User: The target is a ketosteroid isomerase-like protein from Streptosporangiales.

Target sequence: MHPVITAFYRALQEADVEALVRLLHPEFEGRVAPGMPYGVGGVHRGPEDMLVNVWGVIARHYRTAPYAESCVAGPDGTFVVTGRYRGTAVATGRPYEAEFAHVLRLRDDRIVALHQYTDTAKWHEALAA

Starting binder: MTDRELAILILALAHAAGYGVFDVDAVSKFMSPKMREKVEEVLKEFEEEGIDIEEYLENYLNN

Structure prediction before any mutation:
């Protein structure tokens, strides 16, 4: 697996904000599964938008991290990573797993795009009392 | 990105994640010792200028 991608998942697992800023291209665009709770779905422009409005919000409501299971290299710096999120919802303590696919594009040894597909039903089910 | 900009970003993320931004010890696990100093400088600047940091951080990226 590409070293930048390995470092990216490690940084998410460790909540290493300084590493994430170094790994994301300044022109980063994140497209998050639109069915995600808390309004985090949709298009996020720049590392700051993604960190605050997606990962920060998720960290408030979940204790969770993504774990990569496979990586397929494509043309033009494109990679498809599949795996699963594992963790708990903070409000309920309910454990959950949600499969994901991340379509990543690298430019200048940084991640310039991420498109997340995930099993949003699992994210919502974890929140149910 | 300048060190000041990164410090504000870390504070914004901590705020979004539900941490108290004035609890620098709780937030410090996400930053180097040098960045911690910068975060403390930013917090002091906001206090001295009378800026409501929580309101500022909620408006971060949308203004």
């Amino acid at each position: 697996m590409h070293p930048v991608i390995t470092a990216f998942y490690r940084a998410l697992q460790e909540a290493d904000v300084e590493a994430l800023v170094r790994l994301l291209h300044p022109e980063f665009e994140g497209r998050v599964a639109p069915g995600m709770p808390y309004g985090v779905g949709g298009v996020h422009r720049g590392p700051e938008d993604m960190l605050v409005n997606v990962w920060g919000v998720i960290a408030r409501h979940y204790r969770t991290a993504p774990y990569a299971e496979s990586c397929v290299a494509g043309p033009d710096g494109t990679f498809v990573v599949t795996g699963r999120y594992r963790g708990t919802a903070v409000a309920t303590g309910r454990p959950y797993e949600a499969e994901f696919a991340h379509v990543l594009r690298l430019r200048d040894d940084r991640i310039v795009a991420l498109h997340q597909y995930t099993d949003t039903a699992k994210w919502h089910e974890a929140l149910a009392a | 990105m300048t060190d000041r900009e990164l410090a504000i970003l870390i504070l914004a993320l901590a705020h979004a994640a539900g941490y108290g931004v004035f609890d620098v010890d709780a937030v410090s696990k996400f930053m180097s010792p040098k960045m911690r100093e910068k975060v403390e400088e930013v917090l002091k600047e906001f206090e001295e200028e009378g800026i409501d940091i929580e309101e500022y951080l909620e408006n971060y990226l949308n203004n």

All structures and outcomes here are computed rather than measured, so real binding may differ.

In the first round, is the binder's L6->A variant predicted to bind worse than the start?

Model: Yes, far worse. L6, in the binder's first helix, rests against target V21, and with alanine no reliable complex is predicted. The short side chain probably leaves that valine poorly covered.

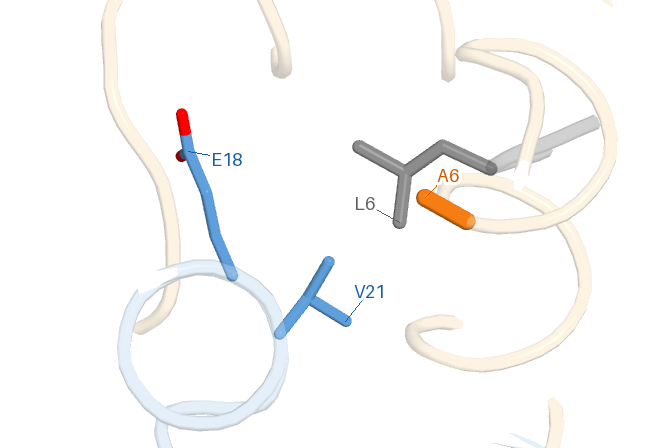
L6->A near target E18 and V21, with the old side chain gray, the new one orange and target residues blue. In every panel, a dashed line is a polar contact in that particular model; the text follows the consensus of the predictions, so the two can differ.

User: Is the L9->V variant a stronger or weaker binder than the running best, still the start?

Model: Weaker, as modelled. The binder's L9, a turn further along, lies against target E48. With valine the binder finds no dependable placement, perhaps because this interface needs leucine's reach.

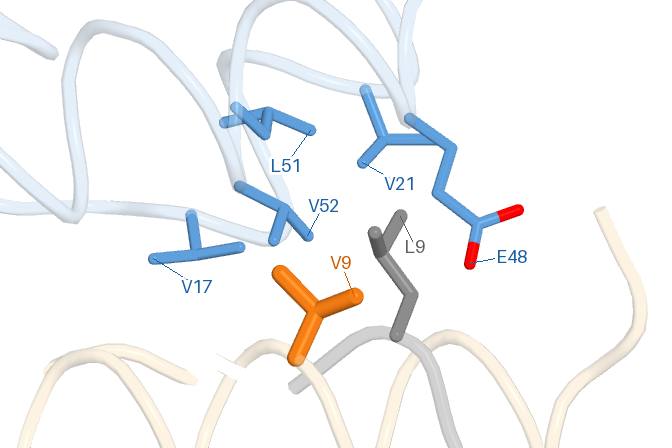
L9->V beside target V21, E48 and L51.

User: Does A16->M help or hurt?

Model: Neither, in the prediction. This first-helix alanine touches target V52 and G56, while methionine reaches G56, V57 and R60. Binder Y60 gains a hydrogen bond to target E48, but binder M1 and L9 leave that residue, and binder A17 loses its backbone hydrogen bond to target G56. The changes seem to cancel, and alanine stays.

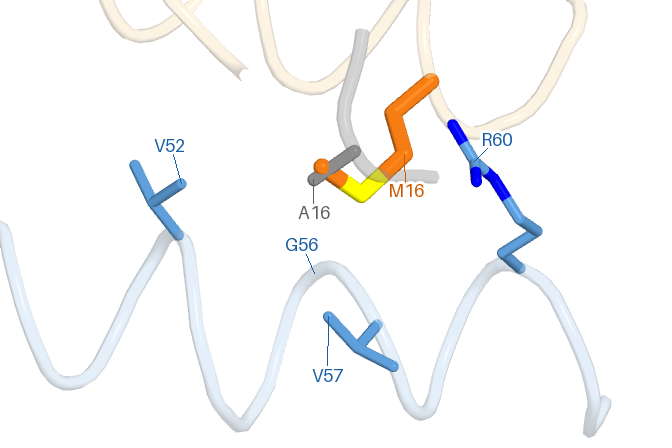
A16->M with target V52, G56, V57 and R60.

User: Is L9->N harmful or helpful?

Model: Harmful, the prediction suggests. Leucine's packing against target E48 gives way to an uncertain complex. Asparagine, shorter and polar, is probably a poor partner for the glutamate's carbon stem.

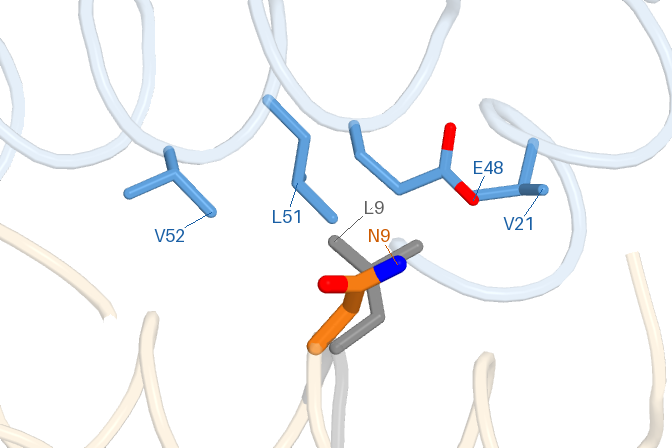
L9->N near target V21, E48, L51 and V52.

User: Good or bad for binding: L13->K?

Model: Very bad, as computed. L13, in the binder's first helix, sits against target V17 and L51, and the lysine variant has no convincing fit. Burying a charge among these hydrophobic side chains is likely costly.

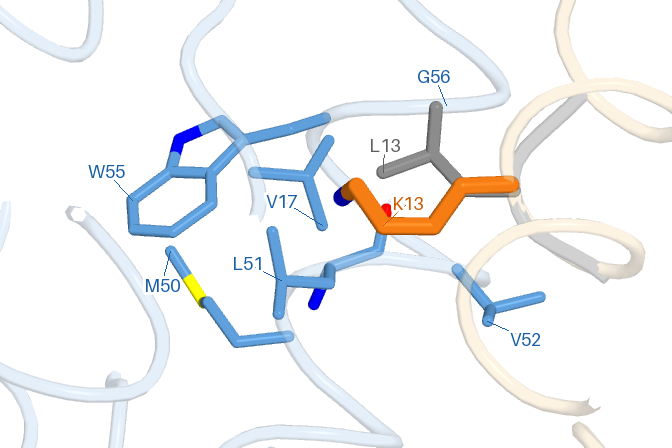
L13->K, laid onto the earlier design's pose, with target V17, L51 and W55.

User: Is the L9->A variant worse at binding than the running best?

Model: Yes, it is predicted to be worse. Removing the leucine that meets target E48 again leaves the placement unsettled, suggesting that the starting design relies on a longer side chain here.

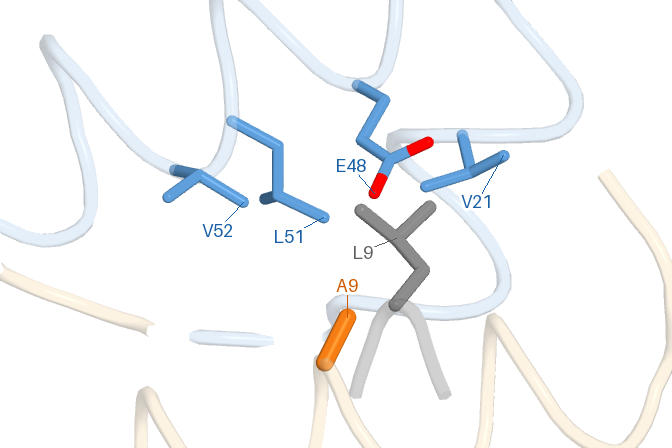
L9->A with target V21, E48, L51 and V52.

User: Do L9->A, A12->G and L61->Y together make a stronger or weaker binder?

Model: Weaker, by prediction. Beforehand, binder L9 meets target E48, first-helix A12 grazes target V52, and L61, in the binder's closing loop, covers target E48, D49 and V52. No trustworthy arrangement emerges afterwards. L9->A hurts alone, so the other two cannot be judged.

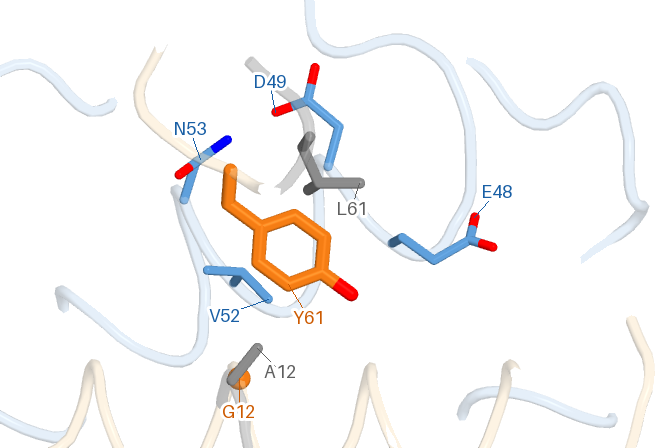
L61->Y and A12->G near target E48, D49, V52 and N53.

User: Does A17->G help or hurt?

Model: It hurts predicted binding. A17, late in the binder's first helix, touches target G56 and A59 and shares a backbone hydrogen bond with G56. With glycine the complex is uncertain, possibly through the lost methyl group or a floppier helix.

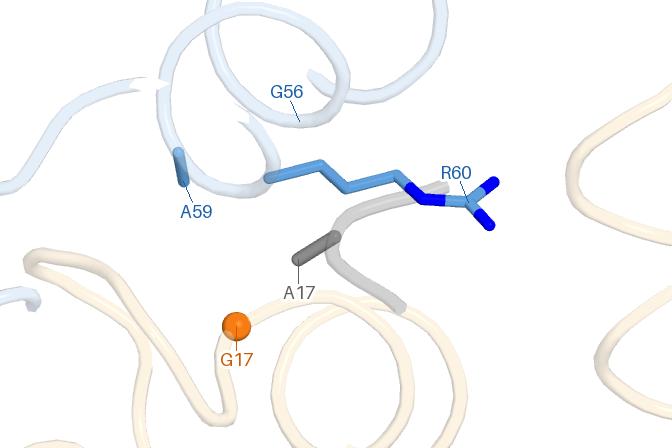
A17->G beside target G56, A59 and R60.

User: Is L61->P harmful or helpful?

Model: Very helpful, as modelled, and this becomes the running best. Of leucine's target partners E48, D49 and V52, proline keeps only E48. Binder Y60 now also packs against E48 and binder M1 reaches target V21, while binder A17 loses its packing and hydrogen bond with target G56. Proline restricts the backbone and may steady the loop, though the contacts alone hardly explain so large a gain.

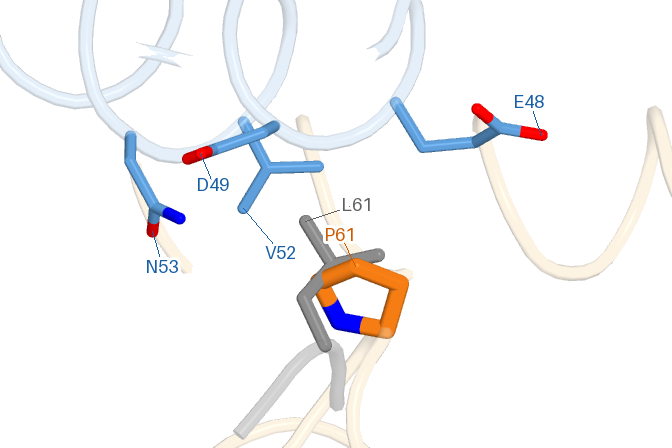
L61->P with target E48, D49, V52 and N53.

User: Good or bad for binding: M1->T, A16->D and Y60->D together?

Model: Very bad, in the prediction. In the running best, M1 at the binder's tip touches target V21 and E48, A16 meets target V52 and G56, and loop residue Y60 lies on target E48 and V52. The variant has no reliable placement. An aspartate near target E48 may be repelled, but this round isolates no single cause.

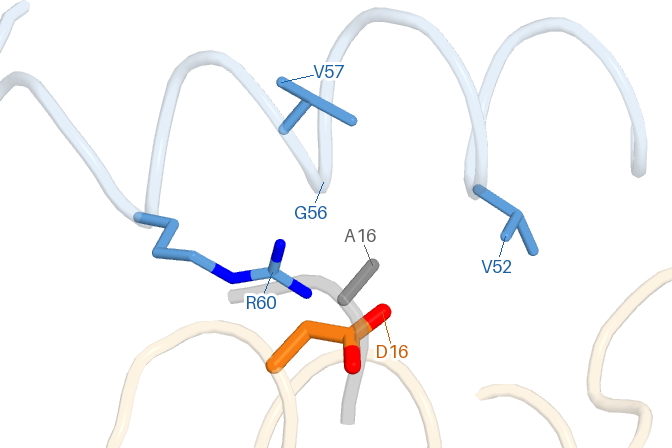
A16->D near target V52, G56, V57 and R60.

User: Is the A16->Y variant worse at binding than the running best?

Model: Yes, it is expected to be far worse. Tyrosine keeps target G56 but trades V52 for R60. Binder L6, L9 and A17 lose target V21, E48 and A59, respectively. New contacts appear, including a salt bridge from binder E58 to target R60, but the bulky ring seems to push the helix out of place.

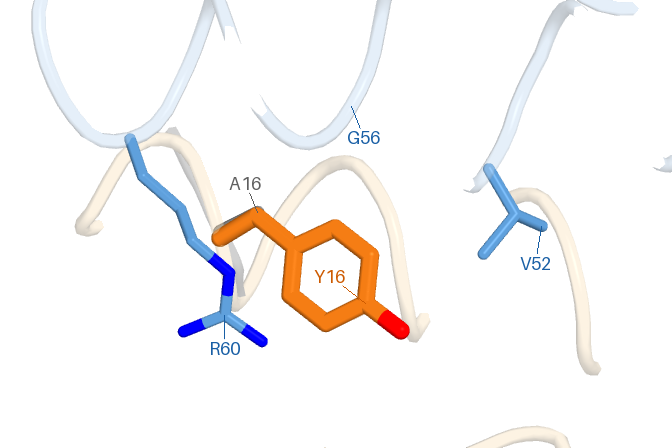
A16->Y, with the old binder laid onto the new pose, near target V52, G56 and R60.

User: Is the L13->F variant a stronger or weaker binder than the running best?

Model: Stronger, as predicted, and it is carried forward alongside L61->P. Phenylalanine keeps leucine's contacts with target V17 and L51 and adds W55 and G56. The larger, flat side chain probably fills this hydrophobic hollow more fully.

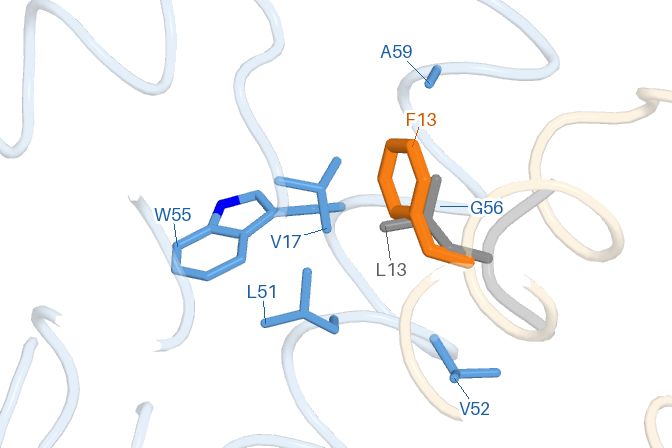
L13->F among target V17, L51, W55 and G56.

User: Does G20->D help or hurt?

Model: Neither, as computed, so glycine stays. This binder loop position has no lasting contact with the target before or after, which may be why a charge is tolerated. Binder L6 picks up target E18 without evident benefit.

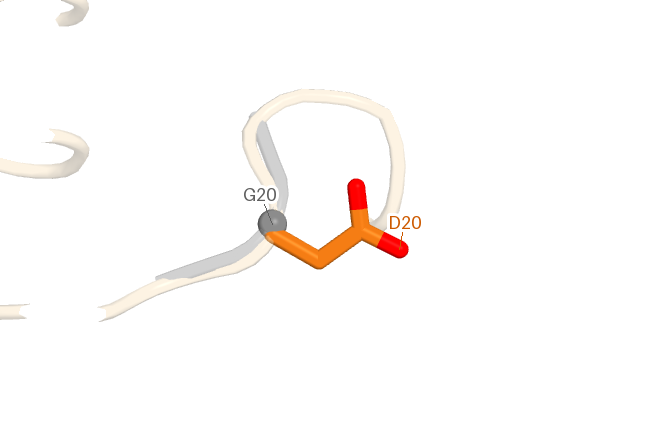
G20->D, with no target residue close enough to draw.

User: On the present running best, is A17->G harmful or helpful?

Model: Neither, the prediction suggests, and it is not kept. Alanine packs against target G56 and A59, whereas glycine only brushes them and R60, and binder L6 gains target R22. The same substitution hurts the start, so the binder's F13 and P61 may make this methyl group less important.

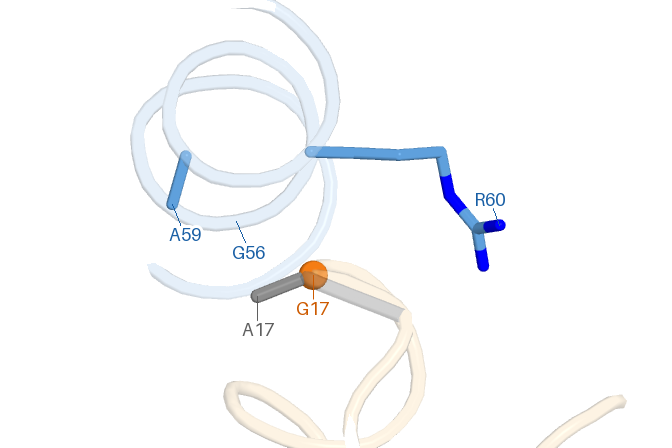
A17->G with target G56, A59 and R60.

User: Good or bad for binding: L6->A, L9->V and V27->I together?

Model: Good, as modelled, and all three enter the running best. Binder A6 only grazes target V21, V9 retains leucine's current target partners V21, E48 and L51, and position 27, in the binder's second helix, makes no steady target contact either way. Binder F13 loses target L51, and binder A16 loses target V52.

These contacts do not explain the gain. L6->A and L9->V each hurt the start, so context seems to matter, but no single substitution can take the credit.

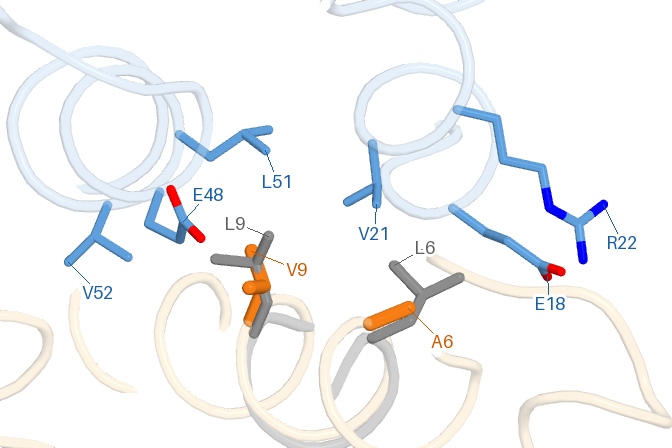
L9->V and L6->A near target V21, E48 and L51.

User: Is the A16->I variant worse at binding than the running best?

Model: No, they are predicted to be comparable, and alanine stays. Both residues touch target G56 and hydrogen bond through the backbone to target R60. Isoleucine adds target V52, and binder F13 reaches target A59, with no clear advantage.

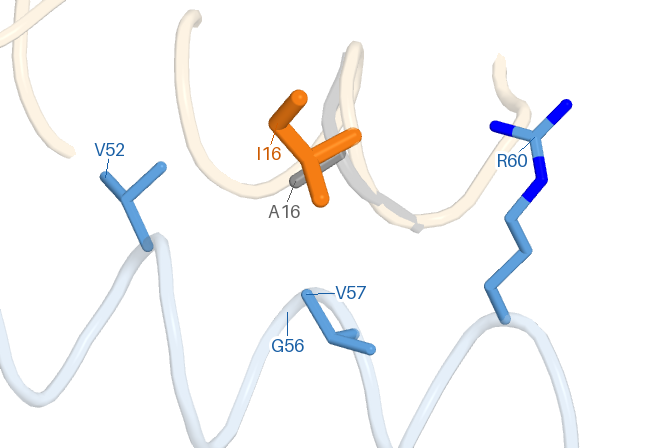
A16->I beside target V52, G56, V57 and R60.

User: Do F13->S, A17->Q and F30->I together make a stronger or weaker binder?

Model: Much weaker, by prediction. Serine keeps target V17 but loses W55 and G56, while glutamine touches target G56 as well as A59. F30, in the binder's second helix, packs against target A15 and V17 and forms backbone hydrogen bonds with V17 and E18, whereas isoleucine meets only target D16. Binder M1 also leaves target E48. Losing both rings is a plausible cause, though the effects cannot be separated.

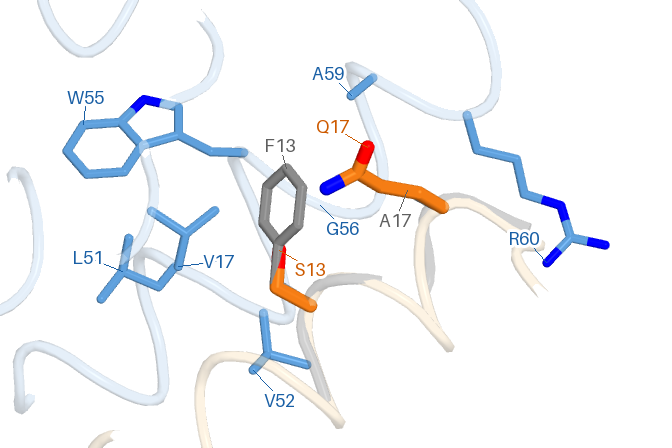
F13->S and A17->Q with target V17, W55, G56 and A59.

User: Does M31->L help or hurt?

Model: It hurts predicted binding greatly. Either residue in this binder loop only skims target E18, but with leucine the neighbouring F30 loses its packing on target A15 and V17 and its backbone hydrogen bond with V17. Unbranched methionine may support the local shape that positions F30.

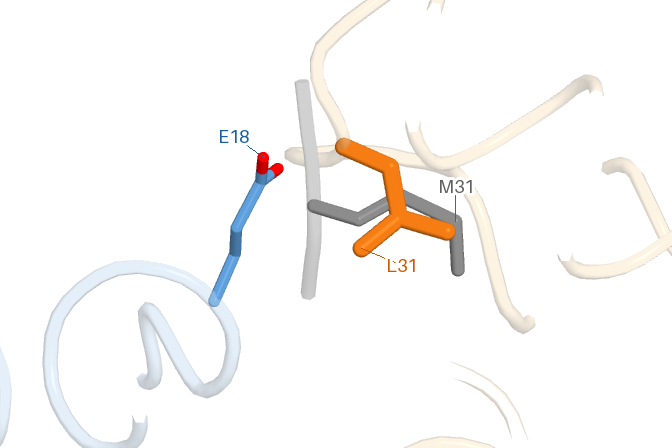
M31->L beside target E18.

User: Which design is best overall, and what does this target want from a binder?

Model: The best carries L6->A, L9->V, L13->F, V27->I and L61->P. It is predicted to bind far better than the start, with a confidently modelled interface.

Final binder: MTDREAAIVILAFAHAAGYGVFDVDAISKFMSPKMREKVEEVLKEFEEEGIDIEEYLENYPNN

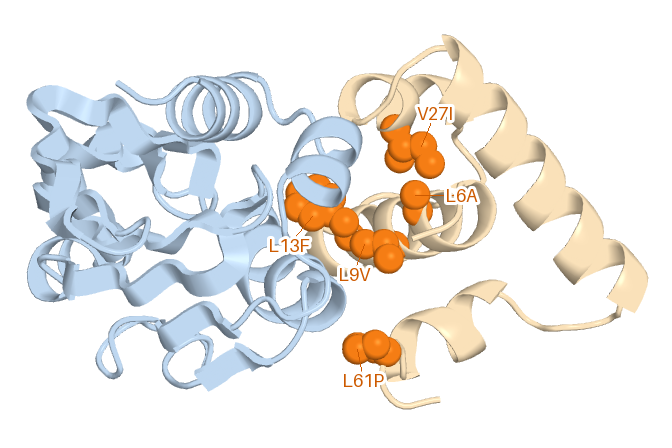
The whole final complex, with the target pale blue, the binder pale orange and side chains that differ from the start as orange spheres.

The predictions favor a hydrophobic helix face across target V17, V21, L51, V52 and W55. Binder position 13 does best with phenylalanine, supported by V9 and I10. Near target G56, alanine is enough at binder positions 16 and 17, with methionine or isoleucine tolerated at 16.

At one edge, they favor keeping binder F30 against target A15 and V17, with binder M31 beside it and S32 hydrogen bonding to target E18. At the other, they favor proline at binder position 61, with the binder's Y60 and M1 joining it around target E48.

They disfavor lysine at binder position 13, tyrosine at 16 and leucine at 31. Shortening binder position 6 or 9 calls for caution, since it hurts the starting design and is favored only as part of a combination, with F13 and P61 already present.